A glycine, with no side chain to cover its backbone, sits beside a second glycine in a loop of a bacterial DUF3850 domain-containing protein. That loop and the neighboring strands formed the site for a designed nanobody. The structures and binding outcomes here were all computed, and nothing was measured.

The target sequence: MLHELKTWPKHFADVRAGIKTAELRLNDRNYQPGDVLVLREYDPEAAEYTGEVETRTITHVLEGEAWLQPGVVMLSMSGGERDASRT

The starting nanobody: QVQLVESGGGSVQAGGSLRLSCAASGSTSNVYMMGWFRQAPGKEREGVAALNVDIGKAYYADSVKGRFTVSLDNAKNTVYLQMNSLKPEDTALYYCAAFPRLGGGYRREGRSNYWGQGTQVTVSA

Predicted complex (target, then binder):
Amino acid sequence: MLHELKTWPKHFADVRAGIKTAELRLNDRNYQPGDVLVLREYDPEAAEYTGEVETRTITHVLEGEAWLQPGVVMLSMSGGERDASRT
Amino acid sequence: QVQLVESGGGSVQAGGSLRLSCAASGSTSNVYMMGWFRQAPGKEREGVAALNVDIGKAYYADSVKGRFTVSLDNAKNTVYLQMNSLKPEDTALYYCAAFPRLGGGYRREGRSNYWGQGTQVTVSA
């Protein structure tokens, strides 16, 4: 399943750099491990998308934790990186 | 560098079919995801379908699920989008995209992903 998400420029840059590897979102889409996130950079000051896009695969969905607001999940994600320690 | 060339766009009546092709060349081993995006005039570009090239799994937007099929010919480095039961709402410029892997310790964040120039699909009522 493809899920399109607005992503503010600072967070988008951190995702692109490989620093930000998780998203907190309201689970209004029934996110599943193995689904694809299409992260679209959105500039809220200009009220427009910049045209930049990143894709990530959901590796884990954390839900139902007492410290999460109701309906919010944490989505762990990967960008196809290779883990050299697991050859 | 990856180059992407789309083909197969055109005009068709509602209920018809088209098959788009995206031929990839260059350093394609660095690509983990390929996909199709579309943009209609005055609307935001949206994701249509994607393929994880490592495991061969396909993913679809809700609006096209059951009507569109993405596939990969590994020997030709070509991704296809089979579009069936076309509707006027599918009218758009269709782009192929390729997404490089994140490298361990290597920063690639200053580089855009790879995009084709787009191929027009027009569906008449």

Residues are numbered sequentially along each chain, not by an antibody scheme. Each variant was made from the working design, the best so far, and compared with it.

The first edit was Y32L, in CDR1. The nanobody's Tyr32 lay against the target's glycine pair, Gly79 and Gly80, and hydrogen-bonded to Thr55, including its backbone. The calculation strongly disfavored leucine and gave no reliable pose. A branched side chain may cover exposed backbone less well than a flat ring.

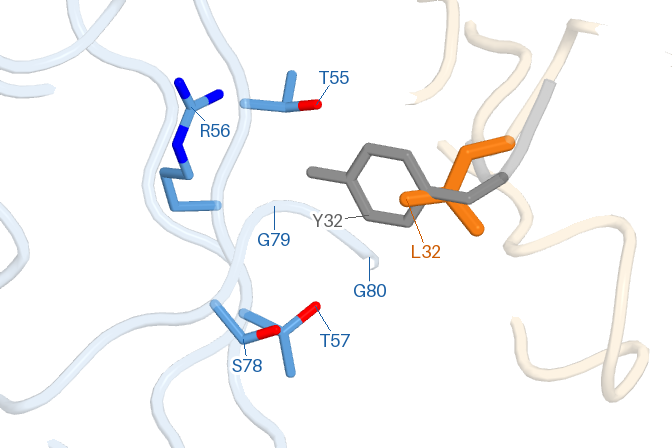
Y32L near the target's Thr55, Gly79 and Gly80, with the old side chain gray, the new one orange and target residues blue. These views use one predicted model apiece and draw its polar contacts as dashes; some don't hold up in repeat predictions, and the text doesn't count them.

Y59R changed a CDR2 tyrosine that touched the target's Met1, Leu2, Asp35 and Val36 and hydrogen-bonded to the Gly34 backbone. The variant was predicted to bind far worse and could not be placed confidently. Despite the nearby aspartate, a long, positive side chain apparently suited this patch poorly.

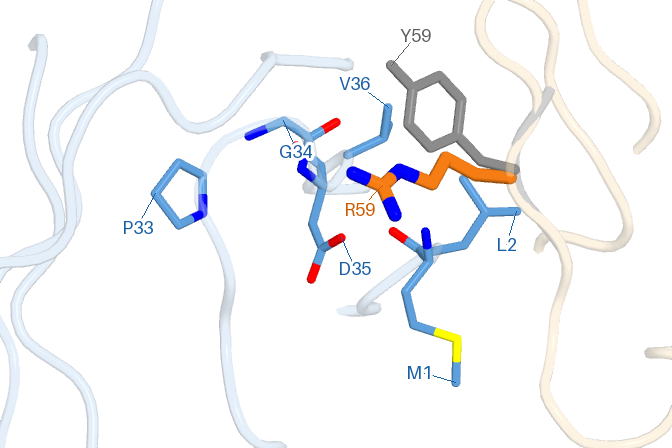
Y59R laid onto the earlier pose, near the target's Met1, Leu2, Asp35 and Val36.

R101T shortened a CDR3 arginine that hydrogen-bonded to the target's Gly80 backbone and rested against Gly80 and the like-charged Arg82. Predicted binding fell sharply, leaving no dependable pose. The arginine's reach and hydrogen bond may have outweighed any repulsion.

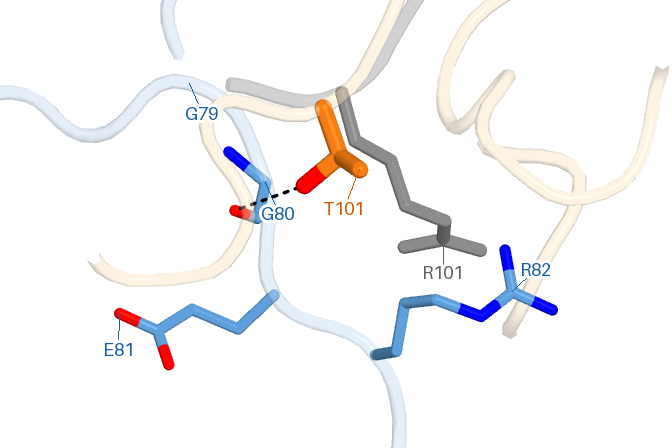
R101T beside the target's Gly79 through Arg82.

Y32D put an aspartate where the tyrosine met the target's Thr55 and glycine pair. It was predicted to destabilize the complex severely, and its placement was uncertain. A short, charged group probably could not replace the ring's broad surface.

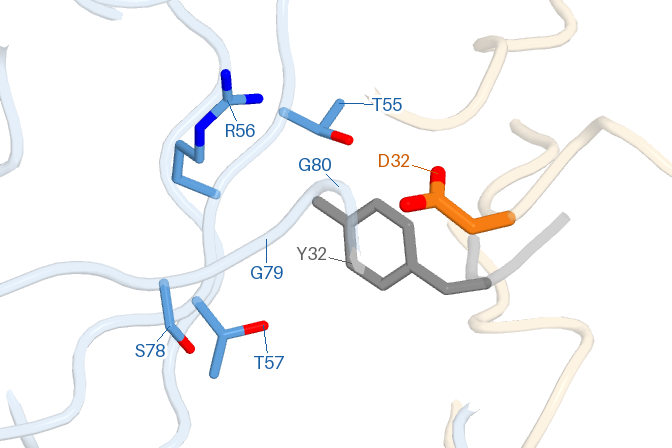
Y32D near the target's Thr55, Gly79 and Gly80.

P100L replaced a CDR3 proline that only grazed the target's Gly79. The calculation was essentially indifferent, and the working design stayed. Leucine made equally little contact, while a hydrogen bond to the target's Glu54 passed from the nanobody's Asn113 to its Ser112.

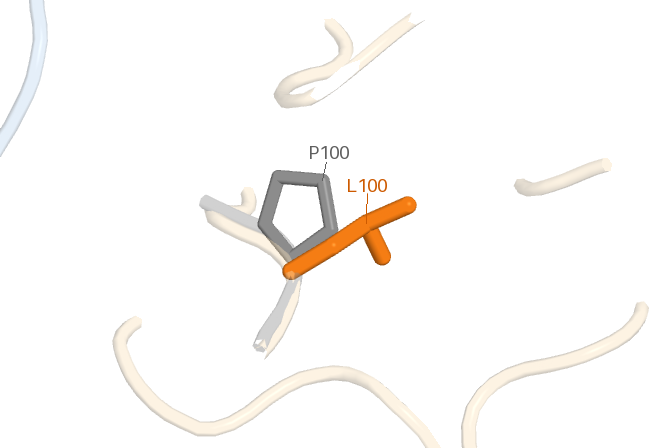
P100L, with no target residue close enough to be drawn.

Y59F and N113H came together. Tyr59 had its hydrogen bond to the target's Gly34, and Asn113, in CDR3, bonded to Glu54 and the Val53 backbone. The pair was predicted to impair binding. Phe59 kept much of the packing but lost the hydrogen bond. His113 kept the Val53 bond and traded Glu54 for a bond to Arg16 and contact with Glu52. Either edit could have been responsible.

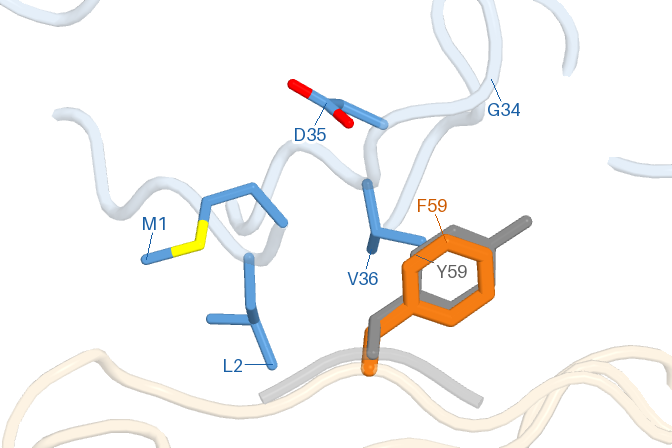
Y59F near the target's Met1, Leu2, Gly34 and Val36.

Y32F removed just the hydroxyl from the tyrosine bonded to the target's Thr55. Predicted binding was about unchanged, and the edit was not kept. Phenylalanine lost the hydrogen bonds but still covered both glycines, suggesting that the ring was what mattered.

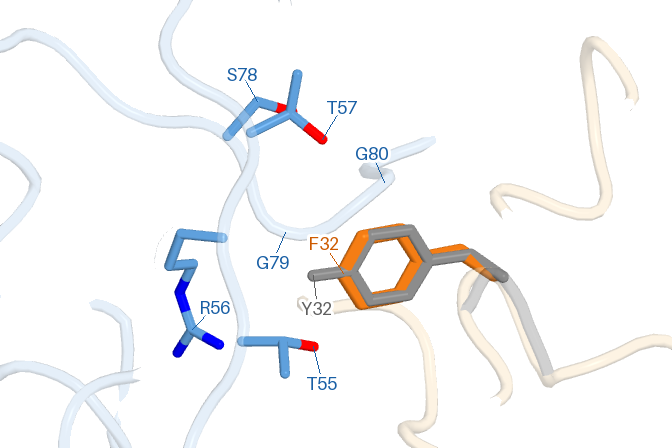
Y32F near the target's Thr55, Gly79 and Gly80.

R101L placed a hydrophobic residue where the arginine met the target's Gly80 and Arg82. This variant was heavily disfavored by the calculation, with no trustworthy pose. Like threonine, leucine removed the charge repulsion, but probably could not reproduce the arginine's hold on the loop.

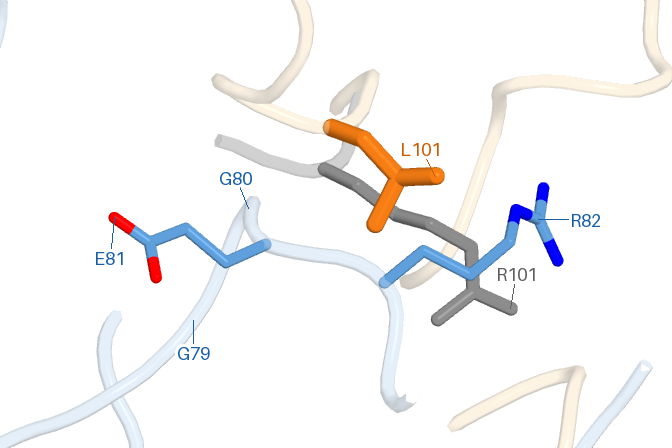
R101L beside the target's Gly79 through Arg82.

Y32L was then combined with F99L, changing both the ring over the target's glycines and a CDR3 ring lying along its Val53, Glu54 and Thr55. The result was predicted to bind far worse, without a settled pose. Y32L alone had done likewise, so little could be learned about Phe99.

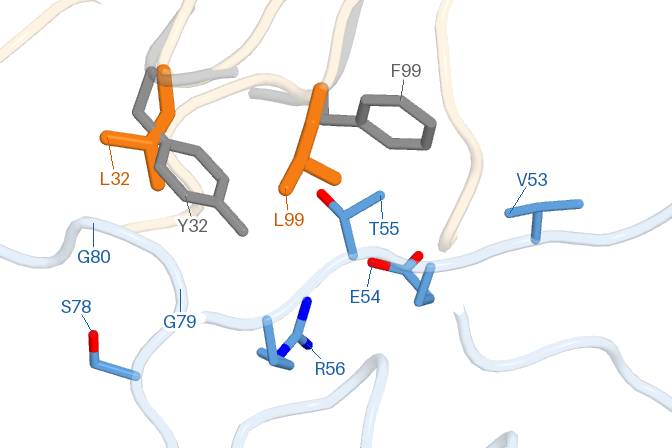
Y32L and F99L laid onto the earlier pose, near the target's Val53 through Arg56 and Ser78 through Gly80.

Y32W enlarged the ring that bonded to the target's Thr55 and covered its glycines. It was predicted to improve binding and entered the working design. Tryptophan gave up the Thr55 hydrogen bonds but spread across Thr55, Arg56, Thr57 and both glycines, and bonded to the Gly79 backbone. The broader surface and new bond plausibly explained the gain, even though the nanobody's Asn113 lost its bond to Glu54.

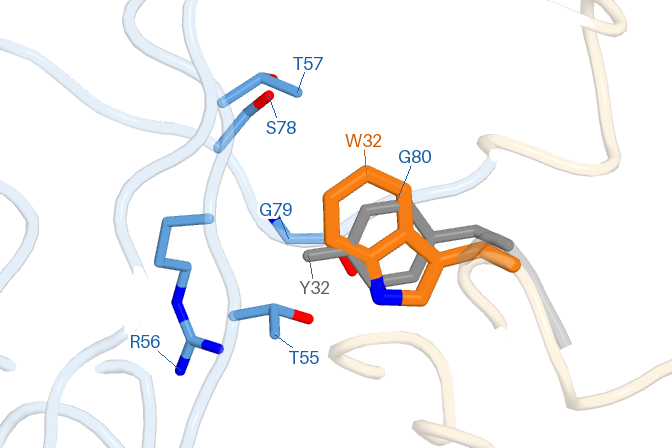
Y32W near the target's Thr55, Arg56, Thr57, Gly79 and Gly80.

Y59E changed a tyrosine that by now touched only the target's Leu2 and Val36. The calculation favored it, and it was carried forward. Glutamate packed against Met1 and Val36 and hydrogen-bonded to the Met1 backbone, while the nanobody's Trp32 slipped off Thr55. An acid may suit the start of the target chain, where a free amino group would be positive, enough to offset the nearby Asp35. That would also fit arginine's poor showing.

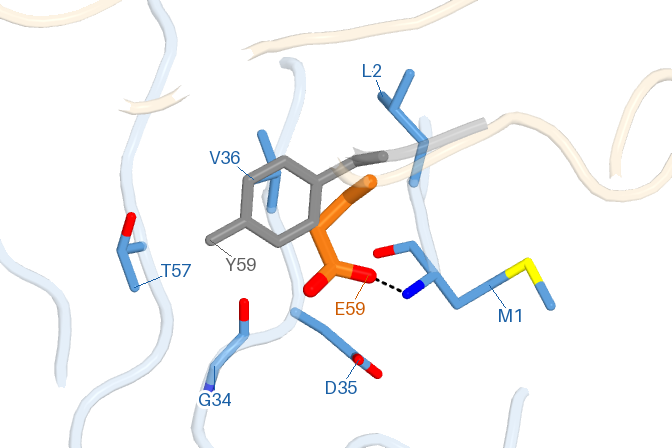
Y59E near the target's Met1, Leu2, Asp35 and Val36.

N30D altered a CDR1 asparagine with no lasting target contact. It made no appreciable difference to predicted binding and was set aside. The aspartate did not engage the target either.

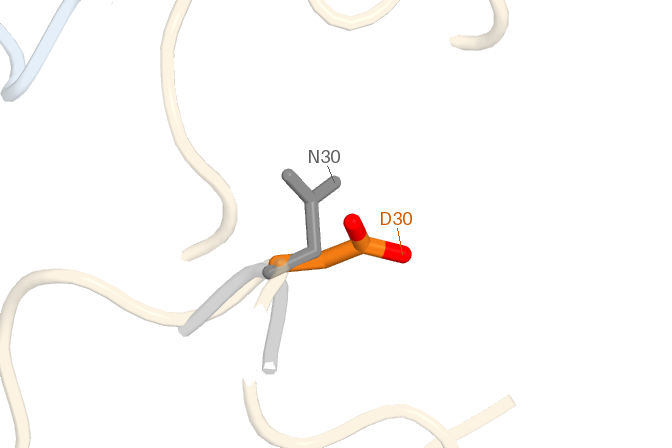
N30D, with no target residue close enough to be drawn.

G104I and N113L made two CDR3 positions hydrophobic. Gly104 had no stable contact, while Asn113 bonded to the target's Val53 backbone. Together they were predicted to impair binding greatly, and no convincing pose emerged. Losing a polar group or restricting the loop at its glycine could each have contributed.

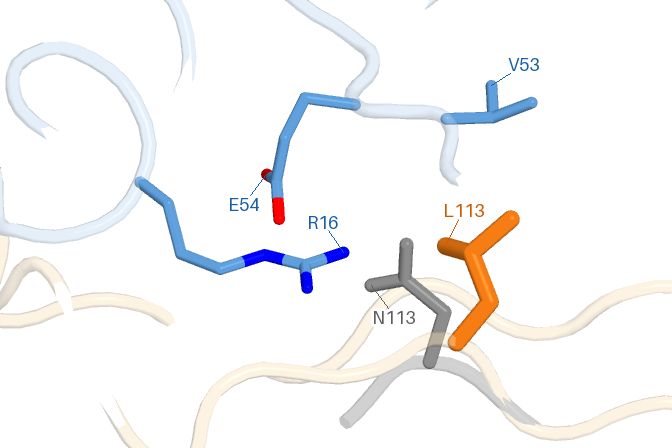
N113L laid onto the earlier pose, near the target's Arg16, Val53 and Glu54.

P100L returned alongside Y106K, also in CDR3. Pro100 brushed the target's Gly79, and Tyr106 had no persistent contact. The pair was predicted to stabilize the complex, and both joined the working design. Neither new side chain added a contact. Elsewhere, the nanobody's Ser112 bonded to Glu54, its Ala50 met Val36, and its Glu46 approached the like-charged Glu4. The effect may have been indirect. P100L alone had been neutral, but in an earlier design, so neither edit could take the credit.

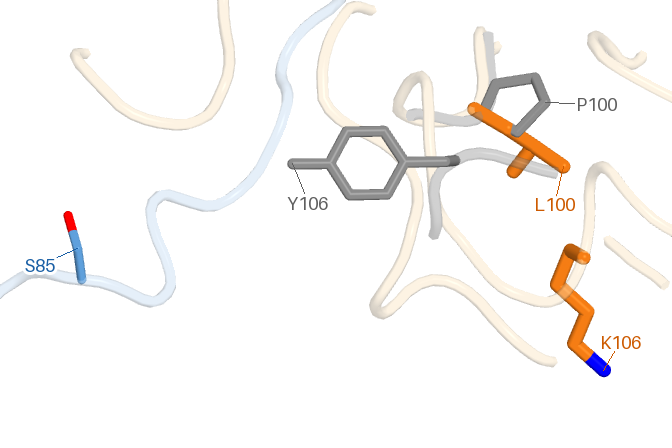
P100L and Y106K, with the target's Ser85.

W32Y and E59Y restored two starting tyrosines. Trp32 had been covering the target's Arg56, Thr57 and glycines and bonding to Gly79, while Glu59 bonded to Met1. The variant was predicted to bind worse. The tyrosines regained hydrogen bonds to Thr55 and Gly34, respectively, but these apparently did not make up for the lost Gly79 and Met1 bonds and the narrower coverage.

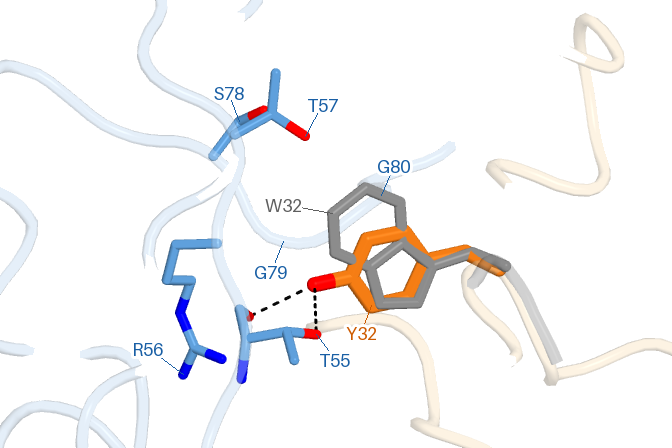
W32Y near the target's Thr55, Arg56, Thr57, Gly79 and Gly80.

E59Y alone replaced the glutamate that bonded to the target's Met1 and touched Asp35 and Val36. The calculation disfavored it. Tyrosine touched only Val36, and the nanobody lost other contacts, including Trp32's bond to Gly79. This suggested that glutamate helped seat the wider interface.

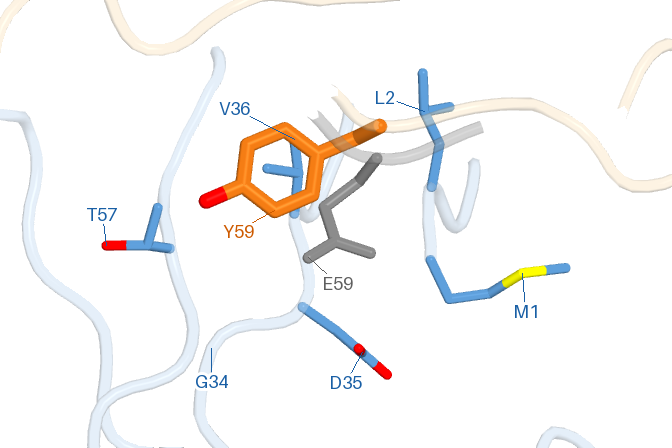
E59Y near the target's Met1, Asp35 and Val36.

W32S and E59M changed the ring over the target's glycine loop and the acid at its Met1. Predicted binding dropped steeply, and the pose was unresolved. Losing the ring fit the earlier results at position 32, though methionine's share could not be separated.

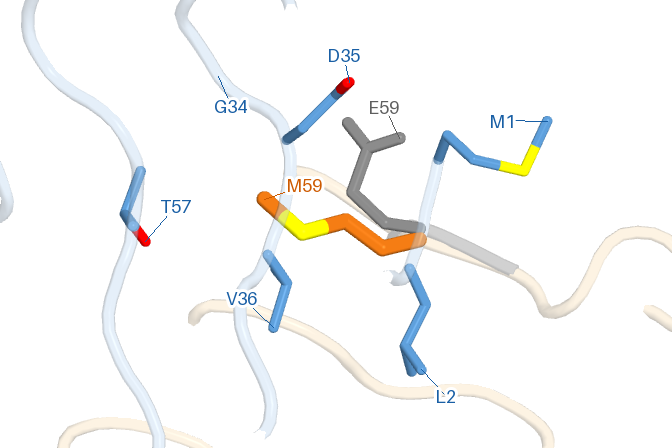
E59M laid onto the earlier pose, near the target's Met1, Asp35 and Val36.

The best design carried Y32W, Y59E, P100L and Y106K. It had a confidently modelled interface and was predicted to bind far better than the start.

Its sequence: QVQLVESGGGSVQAGGSLRLSCAASGSTSNVWMMGWFRQAPGKEREGVAALNVDIGKAEYADSVKGRFTVSLDNAKNTVYLQMNSLKPEDTALYYCAAFLRLGGGKRREGRSNYWGQGTQVTVSA

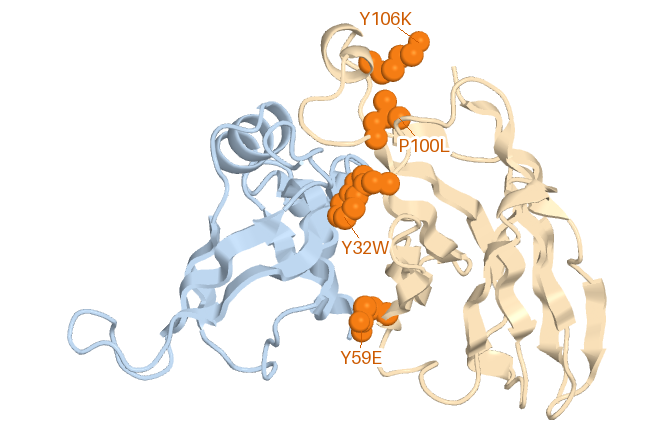
The final complex, with the target pale blue, the nanobody pale orange and side chains that differ from the start as orange spheres.

For this target, the predictions favor an aromatic ring at nanobody position 32, preferably tryptophan, over the glycine pair. They favor glutamate at 59, beside the target's Met1, and arginine at 101, against Gly80. Leu100 and Lys106 are supported only as a pair, and keeping Asn113 is prudent, although it was never edited alone.

Other modelled contacts were never tested individually. The nanobody's Phe37, Phe99 and Trp115 cover the target's Val53, its Leu102 packs into the glycine loop, and its Glu44 and Arg107 form salt bridges with Arg40 and Glu54, respectively. The calculations argue against leucine or aspartate at 32, arginine at 59, and threonine or leucine at 101. They also caution against removing a residue just because a like charge lies nearby, since both Glu59 and Arg101 were favored in that setting.